Q: The target is the UPF0235 protein BurJ1DRAFT_4417 from Burkholderiales: MRQSNKLSTAPGANPTWLRADGPAACVLDVSVVPGAKRSELAGLHDGALRIKLAAPPVDGKANAALEKLLAQWLDLPQRDVQLLRGQTSRRKTLRVQAAAETVQAAITARLPARGDAAMTTDQE

The starting minibinder is: SYHFDFDKLGINEYSLEEMLRNYQQNLKDYAELEEEGEDPEDLEHLLARIKQFKEYIEKVKKELGQ

Predicted starting complex, target first:
Amino acid sequence: MRQSNKLSTAPGANPTWLRADGPAACVLDVSVVPGAKRSELAGLHDGALRIKLAAPPVDGKANAALEKLLAQWLDLPQRDVQLLRGQTSRRKTLRVQAAAETVQAAITARLPARGDAAMTTDQE
Amino acid sequence: SYHFDFDKLGINEYSLEEMLRNYQQNLKDYAELEEEGEDPEDLEHLLARIKQFKEYIEKVKKELGQ
Repeated sequence: MRQSNKLSTAPGANPTWLRADGPAACVLDVSVVPGAKRSELAGLHDGALRIKLAAPPVDGKANAALEKLLAQWLDLPQRDVQLLRGQTSRRKTLRVQAAAETVQAAITARLPARGDAAMTTDQE
Repeated sequence: SYHFDFDKLGINEYSLEEMLRNYQQNLKDYAELEEEGEDPEDLEHLLARIKQFKEYIEKVKKELGQ
């Protein structure tokens, strides 16, 4: 069975990293690469958003930096992005006070160029 | 120097036990990322930060007599 995903952005596709939590909130799955040189969205890893995070690799500082980074990317107040799970893990779950489709559009616009590339190559 | 300053980051408010737990988790994260084939440049940066954190922990241990 071939796995052509050129139409994976079609309206019927559910991203593996996002689920609605009512009409005004959603839950976001991320996989963090800590201690990175710069913060960036680096594609997908095991169904989660891979995020390189330029922050001290200490739970509280890294978690706060992640919340702030996502809030900036989504144009939300920092209080509207809250870590739910994974305080001490690279795999983290965050609740976002914005509609799932709004978050999906904003994150998809930051992923690498469309086509068959779901992973970033650190090119701008 | 203009290096990583853990005191300015507020990490000096953590207990030694919390610091050691974070250090052990950092080592686990590094090993997992290495096994997953993560970018060598990112692995190098992470390892450098882990080393700096270890040095800070050793400094704190000496100040506490531990």

A: All structures and outcomes here are computed by a structural model, plausible but untested by experiment.

Q: The binder's loop residue Glu38 rests against target Val33. With E38D, how would it fare relative to the starting design?

A: Likely on par. The shorter Asp38 trades that contact for a salt bridge with target Arg50, perhaps an even exchange. The start remains the running best.

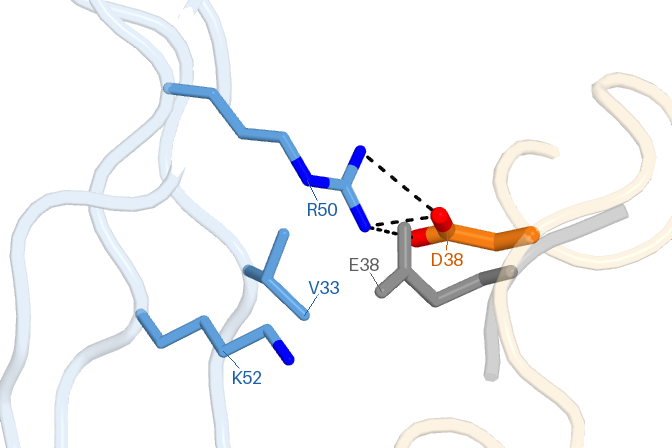
E38D near target Val33, Arg50 and Lys52, with the old side chain gray, the new one orange and target residues blue. Throughout, dashed lines are the polar contacts of just the one model drawn; the text counts only contacts that most of the models share.

Q: Binder Asp39, in the same loop, only grazes target Lys52. Is predicted binding enhanced by D39I?

A: No, greatly diminished. The variant has no reliable docked position. A hydrophobic side chain may be ill suited beside the lysine's charge, though so faint an original contact hardly explains the size of the drop.

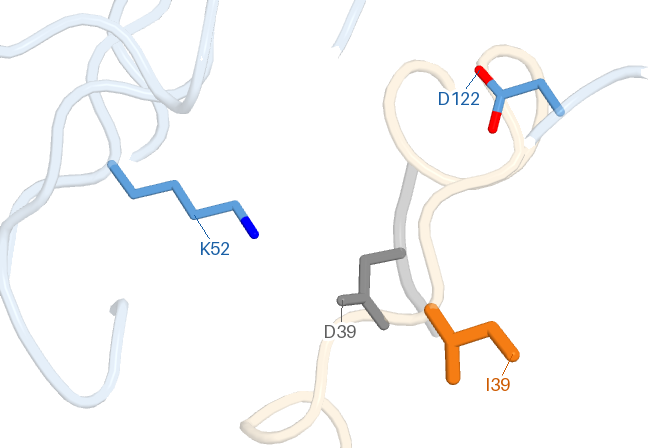
D39I with target Lys52 and Asp122.

Q: Glu36, in the binder's first helix, lies against target His45, hydrogen-bonds to it and forms a salt bridge with Arg90. Is E36Q predicted to strengthen or weaken binding?

A: To weaken it. Gln36 hydrogen-bonds to both target residues, but the salt bridge is gone, and binder Glu38 leaves target Val33. Glutamine has about the same reach, so the charge probably matters.

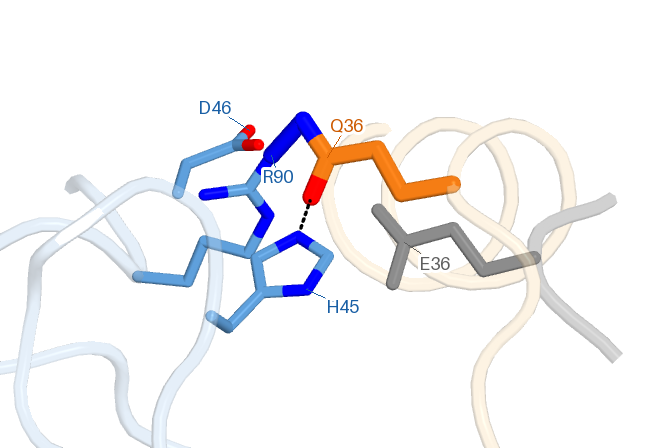
E36Q with target His45, Asp46 and Arg90.

Q: Asn26, in that helix, touches target Pro57 and hydrogen-bonds to its backbone. Would N26P likely compromise the binder's hold?

A: Unlikely; it probably stays the same. Pro26 keeps the contact without the hydrogen bond, and binder Asn22 loses its bond to target Asp59. New contacts may compensate: binder Gln25 bonds to the backbone of target Thr88, while Asp29 and Asp42 meet target Pro34 and Val33.

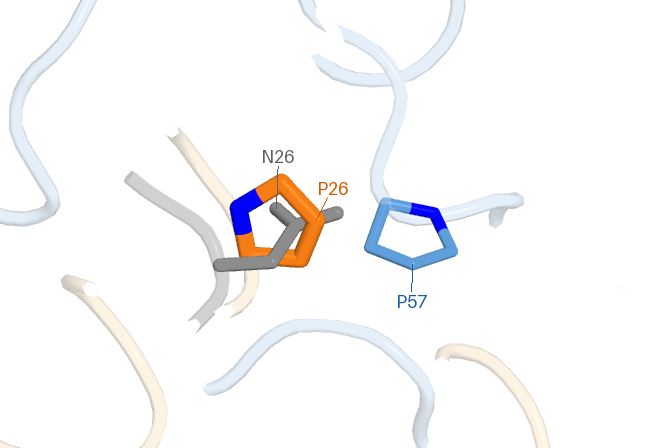
N26P with target Pro57.

Q: Leu33, also in the first helix, nestles against target Val33 and Arg90. How would an L33W variant compare with the running best?

A: Likely worse. Trp33 touches target Val33 and Lys52 but not Arg90. Binder Glu32 loses its salt bridge to Arg90, and Glu38 and Asp42 lose their close fit against Val33 and Lys52. The large ring seems to crowd out its neighbors.

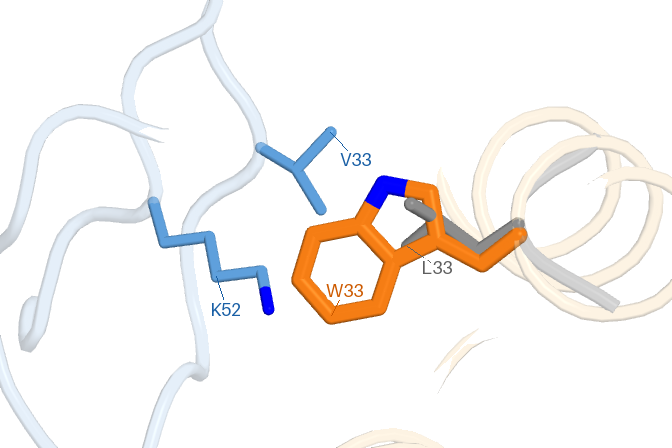
L33W with target Val33 and Lys52, the old binder laid onto the new pose.

Q: Does D39E, at the binder position that skims target Lys52, enhance predicted binding?

A: No, it is essentially unaltered, although the longer Glu39 makes a salt bridge with Lys52. Since isoleucine fares so badly, this position appears to prefer an acid of either length.

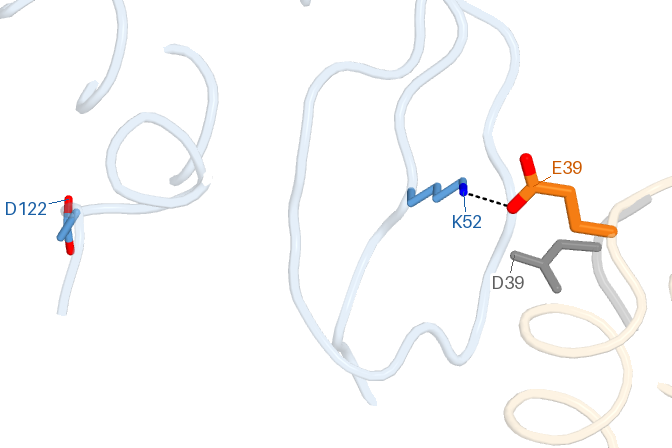
D39E with target Lys52 and Asp122.

Q: Binder Glu36 engages target His45 and Arg90, while Glu41, in the second helix, pairs with target Lys37. Is E36L+E41N expected to strengthen or weaken binding?

A: To weaken it. Leu36 merely brushes target Arg50 and Arg114, and Asn41 has no lasting contact. Binder Glu32 and Leu33 also let go of Arg90, though Asp29 gains a salt bridge to it. Removing acids that face basic residues is a plausible cause, but the mutations' shares cannot be separated.

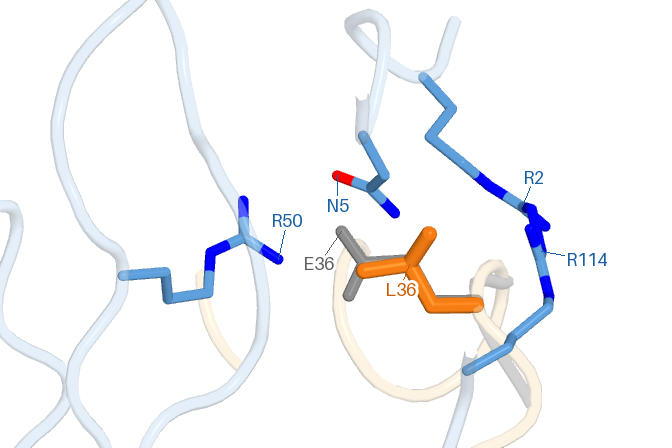
E36L with target Arg2, Asn5, Arg50 and Arg114, the old binder laid onto the new pose.

Q: Arg21, in the binder's first helix, forms a salt bridge with target Asp59. Would R21K compromise the hold?

A: Unlikely; the predicted hold is about the same. Lys21 makes no persistent contact, which suggests that this bridge contributes little.

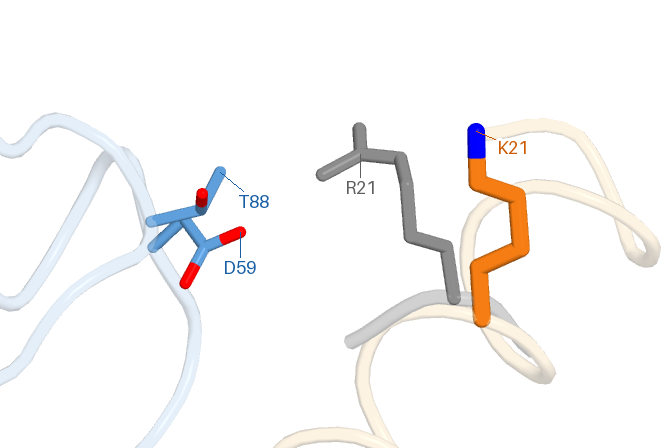
R21K with target Asp59 and Thr88.

Q: Binder Leu9, in a loop, touches target Pro56 and bonds through its backbone to Lys61; Leu33 meets target Val33 and Arg90. How would L9E+L33W fare?

A: Likely worse than the running best. Glu9 keeps the leucine's contacts, while Trp33 again turns to Lys52. Binder Glu36 loses its bridge to Arg90, and Asp42 lies near the like charge of target Glu40, although Asp29 and Glu38 gain salt bridges. L33W alone is also worse, so it may be sufficient explanation.

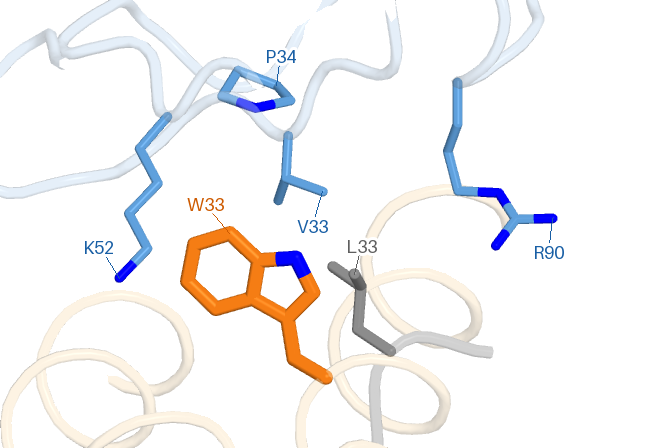
L33W with target Val33, Pro34, Lys52 and Arg90.

Q: Neither the binder's loop residue Asn12 nor Glu55, in its second helix, keeps in touch with the target. Is predicted binding enhanced by N12E+E55A?

A: Yes, greatly, and this becomes the running best. The new residues make no steady contact either. Elsewhere, binder Glu38 and Asp39 gain salt bridges to target Lys52, and Asn22 exchanges its contact with Val58 for a hydrogen bond to the Pro57 backbone. The effect looks indirect, perhaps through alanine's preference for helices, but neither mutation can be credited alone.

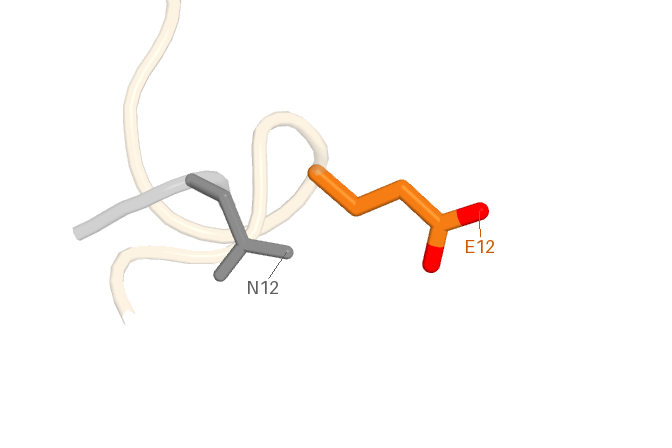
N12E, with the old binder laid onto the new pose and no target residue close enough to draw.

Q: With that pair carried forward, binder Glu36 still lies against target His45 and bridges to Arg90. Is E36D predicted to strengthen or weaken binding?

A: To weaken it sharply. Asp36 gives up both partners for a salt bridge with target Arg50, and binder Asp39 loses its bridge to Lys52. Charge alone seems insufficient: the position apparently needs glutamate's length too.

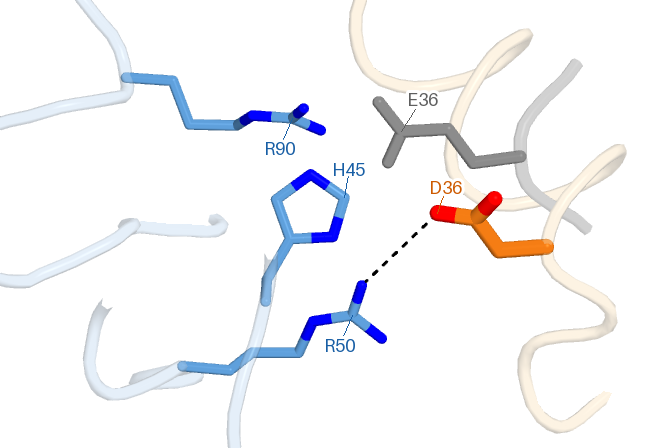
E36D with target His45, Arg50 and Arg90.

Q: The binder's loop residue Phe6 makes only glancing contact with target Pro56 and Val58. Would F6R likely compromise the hold?

A: Yes, probably severely. Arg6 finds no stable partner, binder Phe4 leaves Pro56, and Asn22 loses its bond to Pro57. The phenyl ring may help shape the loop against this nonpolar stretch, a job a charged side chain would do poorly.

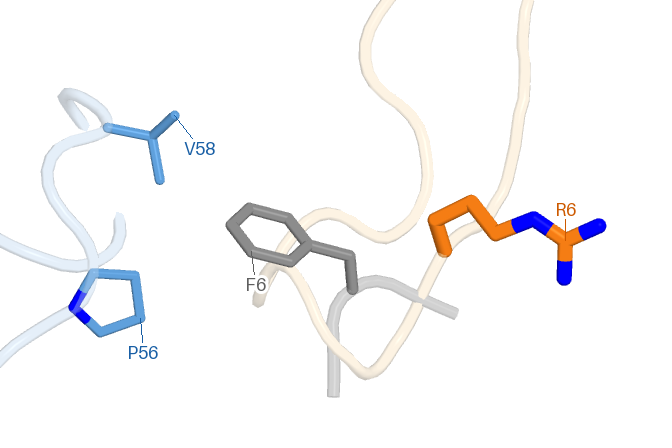
F6R with target Pro56 and Val58.

Q: Binder Glu38 now touches target Val33 and bridges to Arg50 and Lys52. How would E38Y compare with the running best?

A: Likely far worse. Tyr38 keeps the Val33 contact and hydrogen-bonds to Arg50, but its salt bridges vanish, as does that of neighboring Asp39. Given that aspartate is tolerated in the starting design, negative charge seems to be what suits this basic patch.

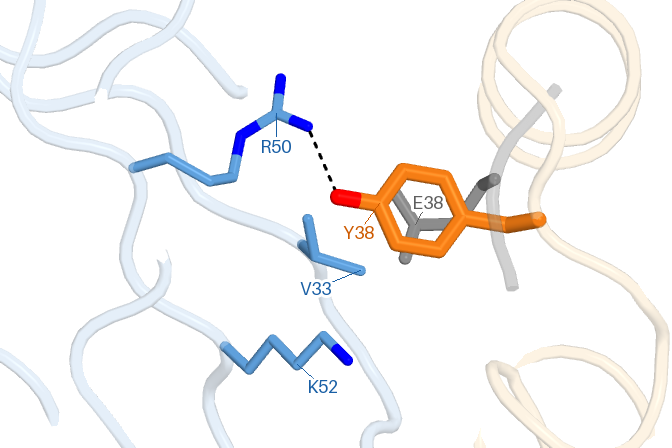
E38Y with target Val33, Arg50 and Lys52.

Q: Binder Glu36 meets target His45 and Arg90, and Glu41 lies along target Lys37 in a salt bridge. Does E36R+E41D enhance predicted binding?

A: No, it is much diminished, and the model cannot place the binder with confidence. Arg36 would set a positive charge beside Arg90, and Asp41 may fall short of Lys37; either could contribute.

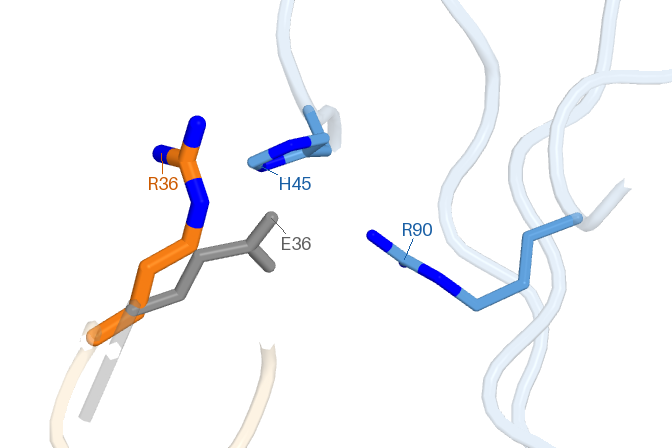
E36R with target His45 and Arg90, the variant laid onto the earlier design's pose.

Q: Asp29, in the binder's first helix, leans on target Arg90, the salt-bridge partner of Glu36. Is D29A+E36Q predicted to strengthen or weaken binding?

A: To weaken it greatly, leaving no dependable binding arrangement. Both mutations strip negative charge from around Arg90. E36Q alone is unfavorable in the starting design, but the cost of D29A by itself is unknown.

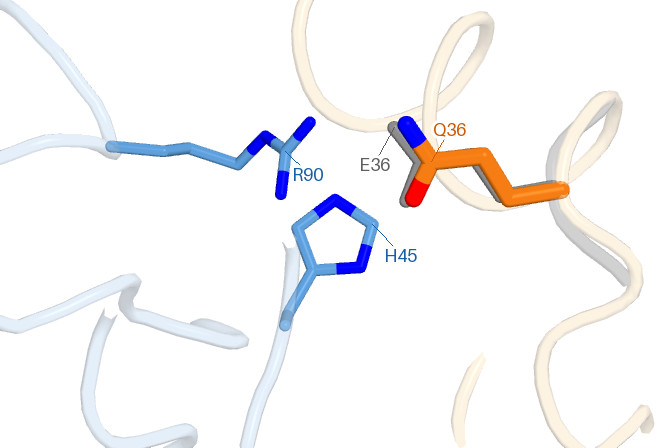
E36Q with target His45 and Arg90, the variant laid onto the earlier design's pose.

Q: Would L33N, replacing the binder leucine that sits against target Val33 and Arg90, compromise the hold?

A: Yes, the predicted loss is large, and the binder's placement becomes uncertain. With asparagine probably too polar and tryptophan too bulky, the spot appears to want a medium-sized hydrophobic side chain.

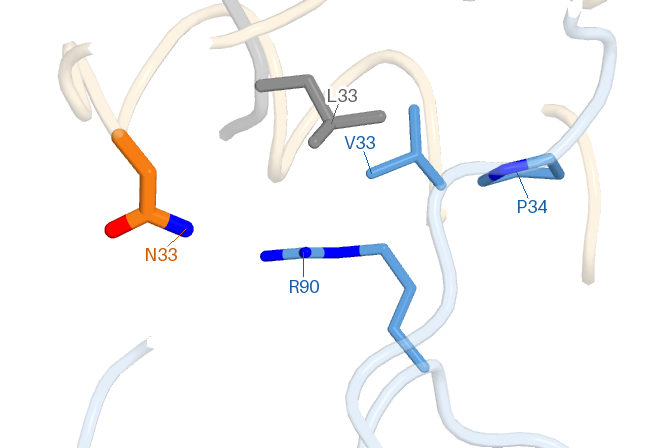
L33N with target Val33, Pro34 and Arg90, the variant laid onto the earlier design's pose.

Q: Arg49, in the binder's second helix, rests on target Pro57. How would the binder fare with R49W?

A: Likely better, making this the running best. Trp49 covers both Pro56 and Pro57, and flat aromatic rings stack well on prolines, which may explain the gain. Binder Tyr2, Ile11 and Asn22 pick up contacts with target Lys37, Lys61 and Val58, respectively, while Phe4 leaves Pro56, Leu46 leaves Pro34 and Asn22 loses its bond to Pro57.

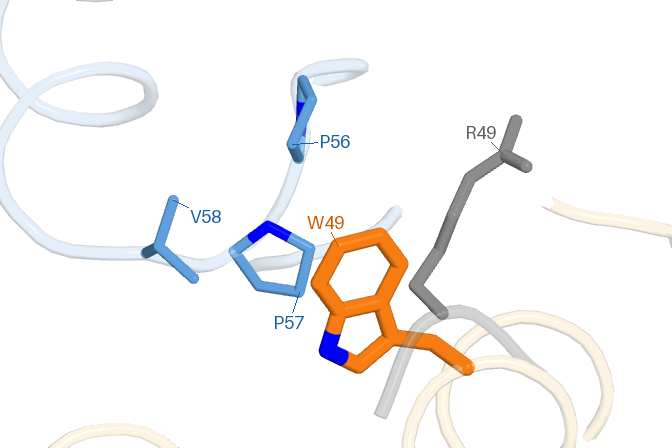
R49W with target Pro56, Pro57 and Val58.

Q: The binder's loop residue Tyr14 lies against target Val58. With Trp49 retained, is predicted binding enhanced by Y14R?

A: No, diminished. Arg14 still touches Val58, so the contacts alone do not explain it. An aromatic ring may simply cover valine better than a flexible, charged chain.

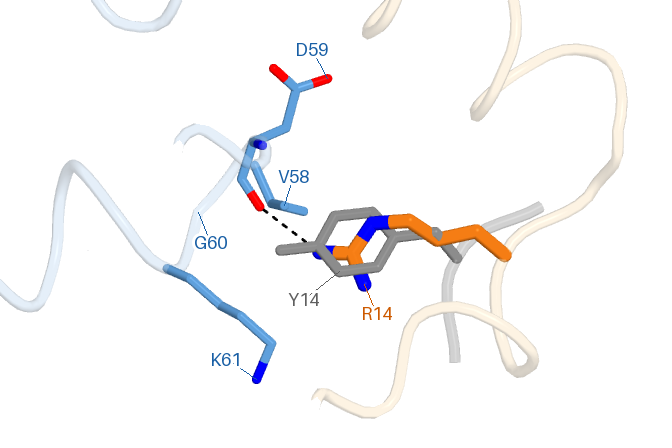
Y14R with target Val58, Asp59, Gly60 and Lys61.

Q: Which design is best overall?

A: The one carrying N12E+E55A+R49W, predicted to bind far better than the start: SYHFDFDKLGIEEYSLEEMLRNYQQNLKDYAELEEEGEDPEDLEHLLAWIKQFKAYIEKVKKELGQ

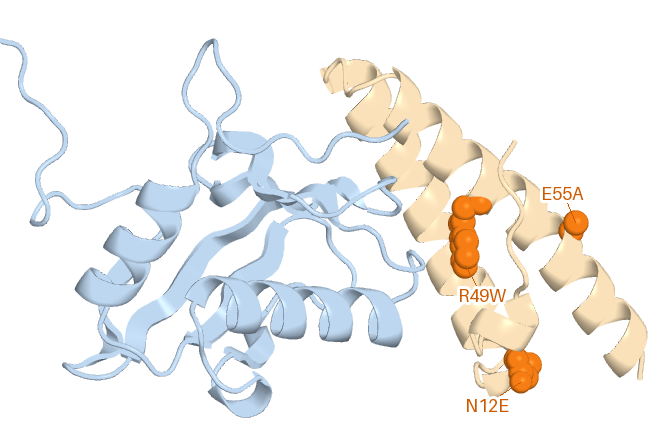
The final complex, with the target pale blue, the binder pale orange and side chains that differ from the start as orange spheres.

Q: What does this target want from a binder?

A: The predictions favor acids facing its basic residues: a glutamate at binder position 36 to reach target His45 and Arg90, and negative charges at 38 and 39 near Arg50 and Lys52. Binder Asp29, Glu32, Glu41 and Asp42 extend that pattern, though none is changed on its own. Position 33 appears to need a leucine-sized hydrophobe against target Val33.

Along target Pro56, Pro57 and Val58, the predictions favor aromatics: binder Trp49, Tyr14 and Phe6. They also favor Glu12 and Ala55 together, away from the interface, while positions 21 and 26 tolerate the changes tried. They argue against shortening or neutralizing Glu36, removing the charge at 38 or 39, putting a bulky or polar residue at 33, and replacing the aromatics with arginine.